# Mutating a nanobody against an Hfx-Cass5 domain protein

The target is the Integron Cassette Protein Hfx-Cass5 domain-containing protein from an unclassified Flavobacterium.

Target sequence: MTDAIAEIGIDDMGRLFVRPAQQTFPHIYRTASEVHWDAARGYLYAPAALKGWTRQQWYSHIIDVVRLEAYCMLEVTAATRFINLEEGFGS

Starting nanobody, numbered sequentially along the chain: QVQLVESGGGLVQAGGSLRLSCVVSGSVSRVIALGWYRQAPGKQRELVAAIVGSTLELYVDSVKGRFTISKDNAKKTVYLQMNSLKPEDTADYFCNLNRRTGGVTDVWGQGTQVTVSS

Co-folded model of the target and the binder:
Amino acid sequence: MTDAIAEIGIDDMGRLFVRPAQQTFPHIYRTASEVHWDAARGYLYAPAALKGWTRQQWYSHIIDVVRLEAYCMLEVTAATRFINLEEGFGS
Amino acid sequence: QVQLVESGGGLVQAGGSLRLSCVVSGSVSRVIALGWYRQAPGKQRELVAAIVGSTLELYVDSVKGRFTISKDNAKKTVYLQMNSLKPEDTADYFCNLNRRTGGVTDVWGQGTQVTVSS
């Protein structure tokens, strides 16, 4: 199964999050993976503390957990929005 | 005022490589994402790759492992390295700068054509 990513961002608690466009993943609640579903906010999130991983590694990990455990390919699209992720290019 | 100018497209045989460049000119603030999109004849424009939050490199699945997006902040340039090219990669390639200006807005280049022959 494939779903689009509606948003990728940093939430108000400093956690990297990925909001699916249509699907929910309430069964992704794994202490060992440190990827969780926030039902109230409608997104997947990683810990605020990066623990020696880069943000890229945490993003890839969220995508992999959803693919392997929920059998869903989350894909960025032209409609994907980015929240509290600003690029320093040209500023 | 911001302008994007793409270059580096051309004709290449399948399995070959190309490197696209996108030079950003003008004063830019509040950049959200820098990206490459493509549009084949008769198809909708689709995302190929993007750089977000200084370290996130995002790719559509069809190009993962073959394409690499990068940037040079000093030169205000975004690159797309395209390896192991396939005829399915044939398209106009467009650079995009996504920024927050009263809302989220896009700036587009004019495009550069990539044609991959079998």

All structures here are computed, and each outcome comes from comparing predictions rather than from measurement.

## V28L/L58V/Y59H

Is binding impaired by V28L/L58V/Y59H?

Result: Yes, it is predicted to be impaired, so the starting design remains the reference, the best design so far. In the binder's CDR2, the shorter V58 keeps target Y59, V76 and F82 but no longer reaches I8. Binder L28 gains packing on target F89 as binder V24 loses it, while position 59 still only grazes target V76. No single mutation can be blamed.

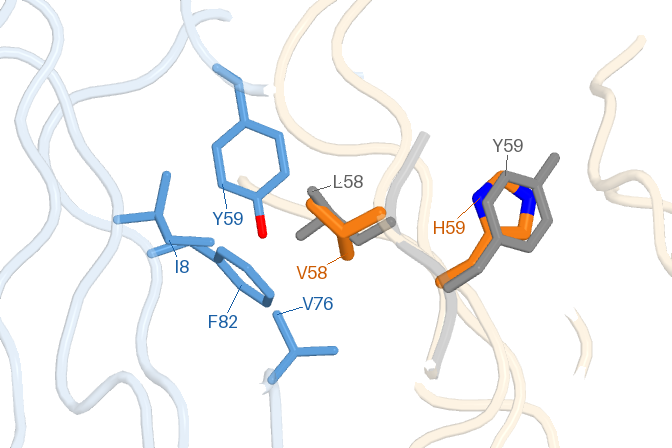
L58V and Y59H beside target I8, Y59, V76 and F82, with old side chains gray, new ones orange and target residues blue. The close-ups each come from a single predicted structure, whose polar contacts are dashed; the text counts only contacts that most of the models share.

## V52A

Is there any binding benefit from V52A?

Result: Yes, a predicted benefit, and V52A is carried forward. This CDR2 residue keeps target F82 but gives up L85, while binder I32 gains target L85 and E86. The smaller side chain may let the neighboring CDR1 settle closer.

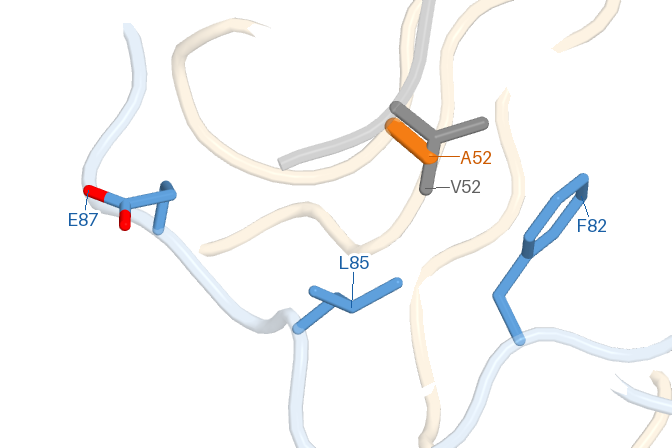
V52A beside target F82, L85 and E87.

## G53N/L58Y/T101F

How does the G53N/L58Y/T101F variant stack up against the reference on binding?

Result: Far behind it in the prediction, with no reliable bound arrangement. In the reference, binder G53 lies near target L85 and E87, binder L58 sits among hydrophobic residues, and binder T101 hydrogen-bonds to target N84 and E86. All three replacements are larger, so crowding is plausible but unconfirmed.

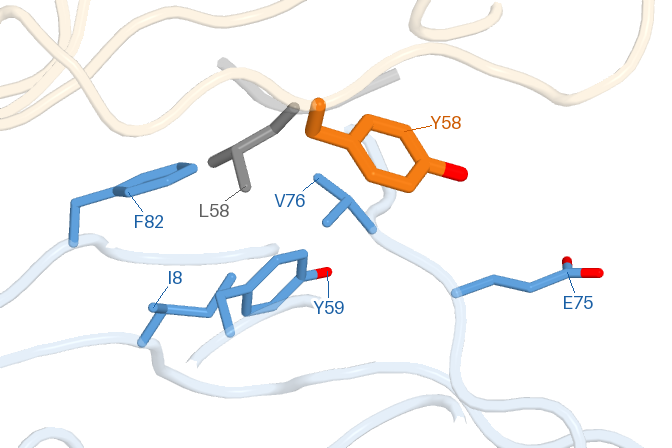
L58Y with target I8, Y59, E75, V76 and F82.

## I32V/N98R/R100K

Does I32V/N98R/R100K impair binding?

Result: Not at all; predicted binding is enhanced, and all three mutations join the reference. Binder V32 keeps target E86 but releases F82 and L85, while R98 and K100 in CDR3 only brush the target. The gain may come from new CDR1 hydrogen bonds, linking S27, V28 and R30 to the backbone of target G90, F89 and E87, respectively.

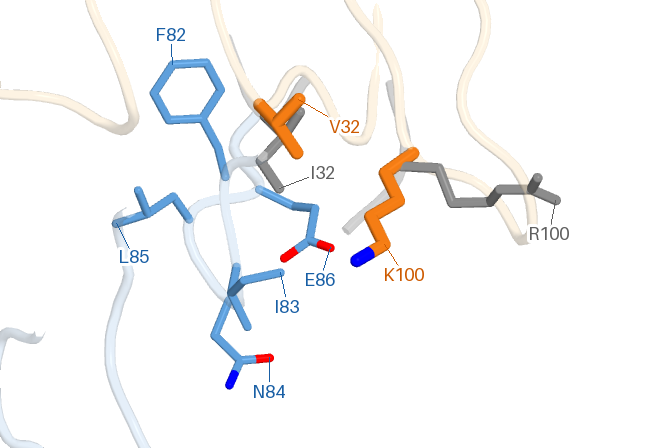
I32V and R100K beside target F82, I83, N84, L85 and E86.

## V32I/T55S/D106N

Does V32I/T55S/D106N bring any binding benefit?

Result: No predicted benefit, no harm, and the reference stays. Binder I32 trades target E86 for F82, while binder S55 and N106 make little or no contact. Elsewhere, binder R98 engages target T80 and F82, and binder K100 forms a salt bridge with target E86, yet these additions yield no clear gain.

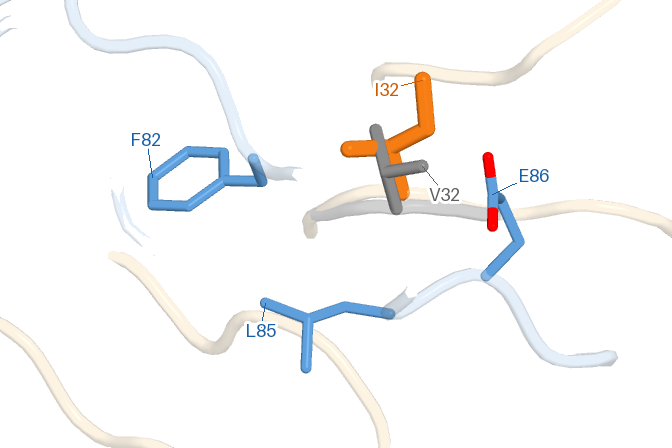
V32I beside target F82, L85 and E86.

## A33S/T55G/L58I

How does A33S/T55G/L58I compare with the reference on binding?

Result: Ahead of it, as modelled, so this variant becomes the reference. Binder S33 still rests on target F82, and binder I58 holds target Y59, V76 and F82 without I8. Target L85 gains packing from binder A52 and a backbone hydrogen bond with binder G53. A flexible glycine at 55 may help CDR2 adjust, though its effect is not isolated.

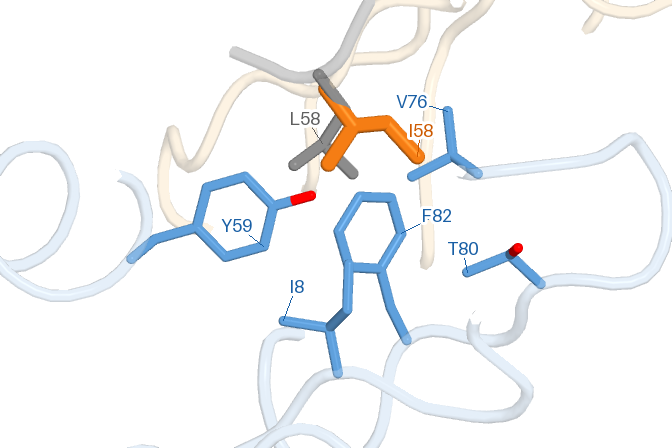
L58I beside target I8, Y59, V76, T80 and F82.

## L34I/E57L/Y59V

Is binding impaired by L34I/E57L/Y59V?

Result: Yes, severely in the prediction. Binder I34 still meets target F89, binder L57 keeps the backbone hydrogen bond to target Q56, and binder V59 loses only a faint contact. The cost may be indirect, since target L85 loses packing from binder A52 and a backbone bond with binder S54.

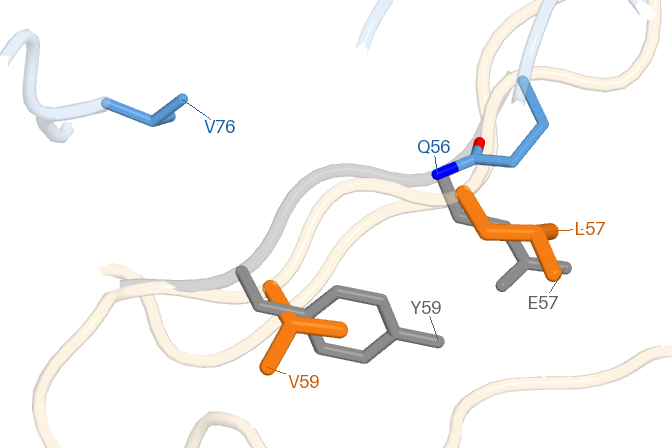
E57L and Y59V with target Q56 and V76.

## S27Y/I51M/Y59M

Any binding benefit from S27Y/I51M/Y59M?

Result: None. It is a large predicted liability. In CDR1, Y27 spreads over target G88 through S91 but lacks serine's hydrogen bond to the G90 backbone. The methionines make little or no contact, and binder S54 loses its hydrogen bonds to target L85. The added packing seems a poor substitute for these polar links.

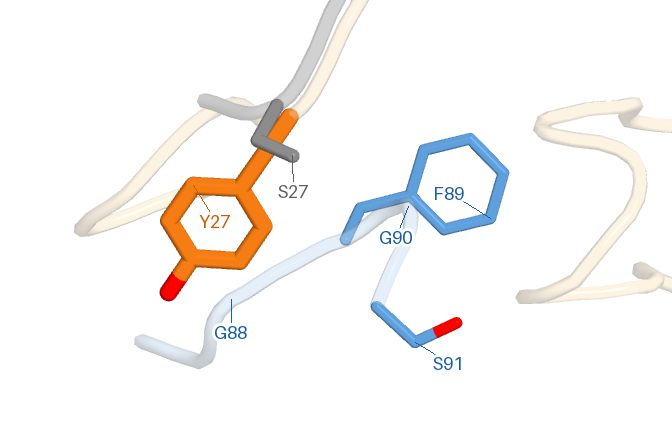
S27Y beside target G88, F89, G90 and S91.

## R30K/V31Q/S33K

Where does R30K/V31Q/S33K stand against the reference on binding?

Result: Far behind it, as computed. Binder V31 packs against target F89 and pairs with the E87 backbone, whereas the polar Q31 meets only target G88. Binder K33 stays on target F82, and binder K30 remains peripheral. With the hydrogen bonds of binder S27 and V28 also gone, CDR1 appears to slip along the target's tail.

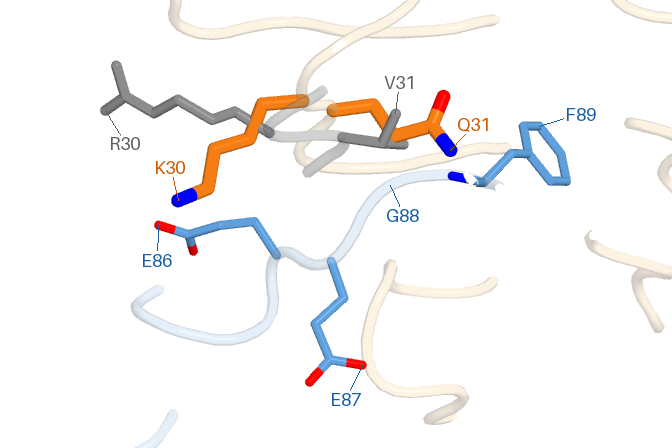
V31Q and R30K beside target E86, E87, G88 and F89.

## V28R

Does V28R impair binding?

Result: Yes, predicted binding is impaired. Binder V28 makes a backbone hydrogen bond with target F89, but arginine finds no lasting contact, and binder S27 and N73 lose their bonds to target G90. A side chain can apparently matter even when the backbone makes the contact, perhaps by shaping the loop.

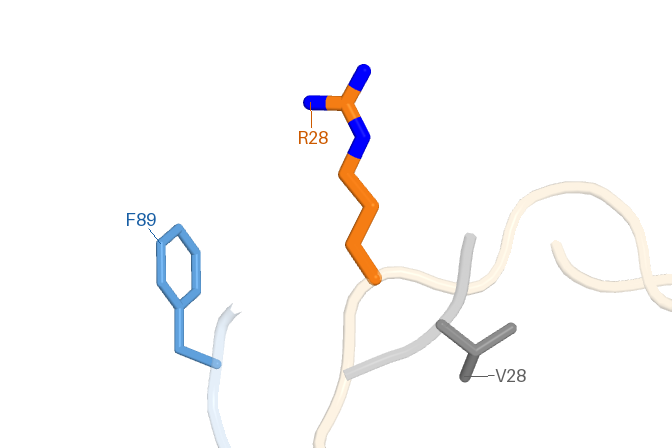
V28R with target F89.

## V28M/V32Y/S54K

Is there any binding benefit from V28M/V32Y/S54K?

Result: None; the predicted loss is large. In CDR2, K54 still touches target L85 but loses the hydrogen bonds that the small, polar serine makes to its backbone. Binder M28 likewise swaps a backbone bond with target F89 for packing. Binder Y32 gains a backbone bond with target E87, seemingly too little to compensate.

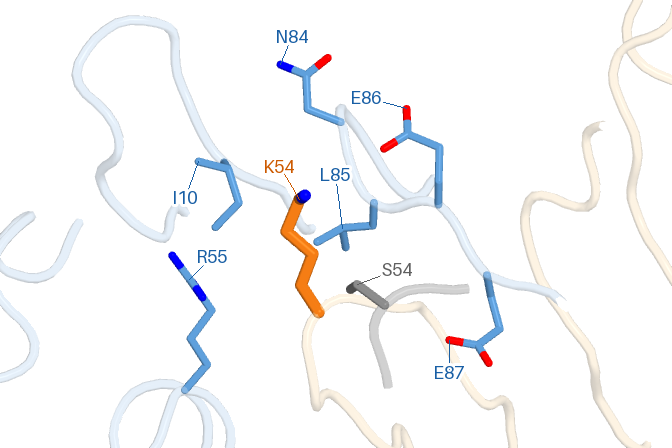
S54K with target I10, R55, N84, L85, E86 and E87.

## I58M/K100N/V104W

How does the I58M/K100N/V104W variant stack up against the reference?

Result: Behind it on predicted binding. Binder M58 adds contact with target I8, and binder W104 leans on target R81. In CDR3, the neutral N100 still meets target E86, but through a hydrogen bond instead of a salt bridge. Losing the charge pair may outweigh the extra packing.

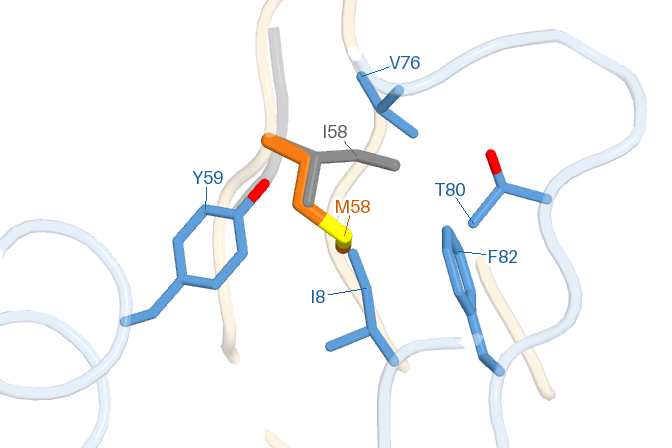
I58M beside target I8, Y59, V76, T80 and F82.

## K100Q

Is binding impaired by K100Q?

Result: Yes, the modelled impairment is severe. The binder's lysine lies against target E86 and pairs with its negative charge, while glutamine holds no stable contact. CDR1 also loses contacts with target F89 and G90. This lone mutation suggests that holding E86 helps position the whole target tail.

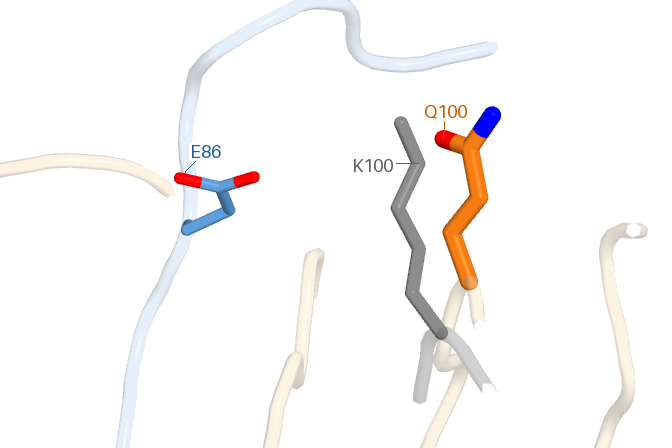
K100Q with target E86.

## G26I/S33L/R98L

Does G26I/S33L/R98L offer any binding benefit?

Result: None. It is predicted to be a major liability. Binder L33 meets target F82 as serine does, binder L98 only skims it, and binder I26 finds no partner. Binder S27 and V28 lose their hydrogen bonds to target G90 and F89, so the added hydrophobic bulk may displace CDR1.

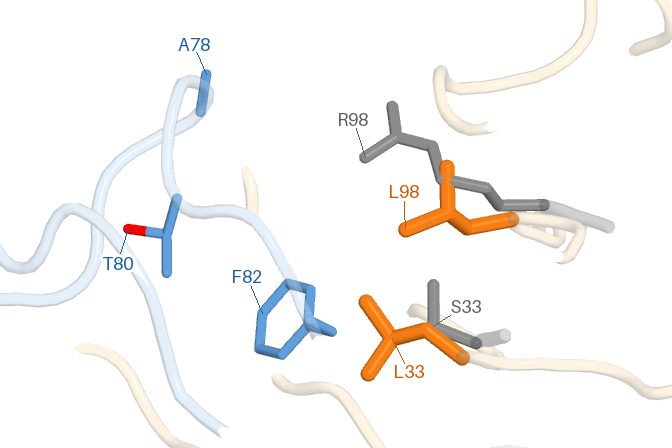
S33L and R98L with target A78, T80 and F82.

## V31A/I58L/Y59N

How does V31A/I58L/Y59N fare against the reference?

Result: Far behind it in computed binding. Binder L58 regains target I8, and binder N59 loses a marginal contact with target V76. Binder A31 keeps target F89 but drops the backbone bond with E87, and the bonds from binder S27 and V28 disappear too. A loosened CDR1 is a plausible cause.

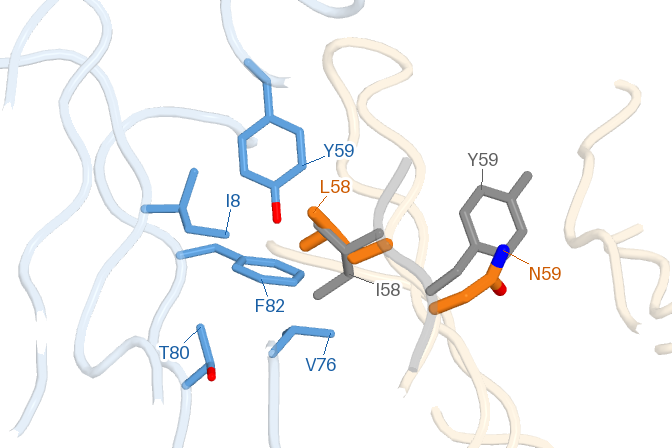
I58L and Y59N with target I8, Y59, V76, T80 and F82.

## L34Y/A52W/G55T

Does L34Y/A52W/G55T impair binding?

Result: Yes, greatly in the prediction, and no dependable complex emerges. In the reference, binder L34 meets target F89, binder A52 sits against target F82 and L85, and binder G55 grazes target Q56. Crowding by tryptophan would fit the earlier benefit of shrinking position 52, but either other mutation could contribute.

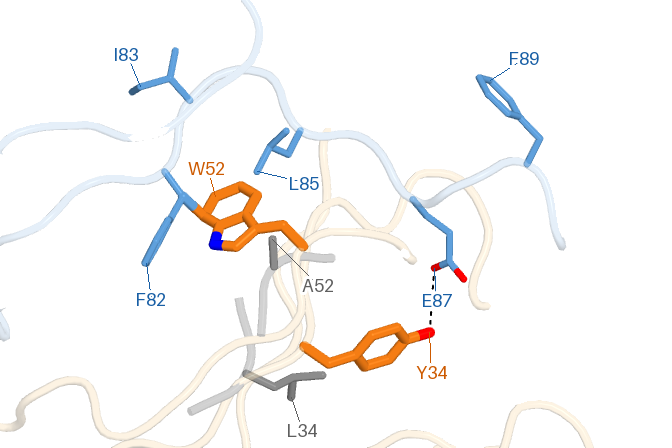
A52W and L34Y with target F82, I83, L85, E87 and F89.

## G26T/G53M/K100R

Any binding benefit from G26T/G53M/K100R?

Result: None; binding is expected to be much weaker. Binder R100 preserves the salt bridge with target E86, and binder T26 makes no steady contact. Binder M53 gains packing on target E87 and F89, but both it and binder S54 lose their hydrogen bonds to target L85. The CDR2 turn may depend on glycine's backbone freedom.

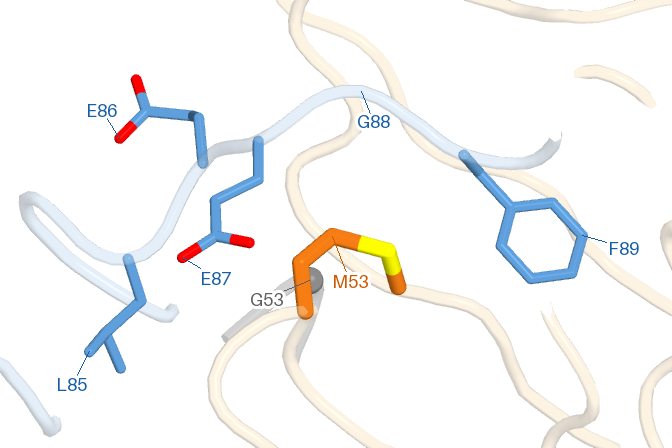
G53M beside target L85, E86, E87, G88 and F89.

## I32V/A33S/V52A/T55G/L58I/N98R/R100K

The best design overall combines V52A, I32V/N98R/R100K and A33S/T55G/L58I. It is predicted to bind far better than the start, with a confidently modelled interface.

Final sequence: QVQLVESGGGLVQAGGSLRLSCVVSGSVSRVVSLGWYRQAPGKQRELVAAIAGSGLEIYVDSVKGRFTISKDNAKKTVYLQMNSLKPEDTADYFCNLRRKTGGVTDVWGQGTQVTVSS

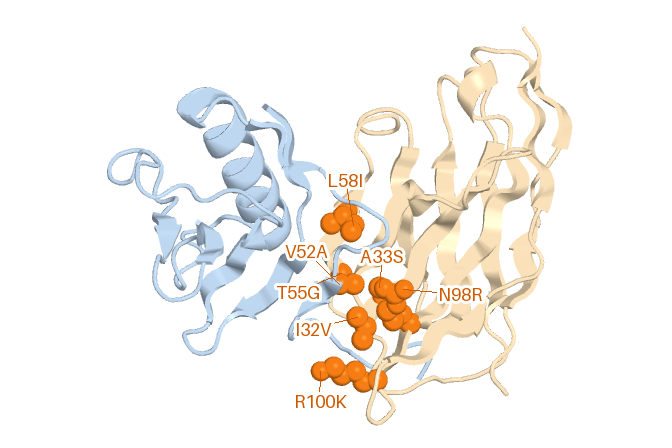
The final complex, with the target pale blue, the binder pale orange and side chains that differ from the start as orange spheres.

What does this target want from a binder?

The predictions favor hydrogen bonds to the backbone of the target's tail: binder G53 and S54 to target L85, and binder V31, V28 and S27 to target E87, F89 and G90. Hydrophobic binder residues V24, V31 and L34 surround target F89, while binder L47 and I58 cover the patch around target V76.

Single mutations give the clearest preferences in the binder: a small alanine over valine at 52, valine over arginine at 28, and a positive lysine over glutamine at 100, facing target E86. Combined mutations suggest, less firmly, keeping binder positions 27, 33, 53 and 54 small. The predictions argue against neutralizing binder K100 and against bulky side chains that gain packing at the expense of backbone hydrogen bonds.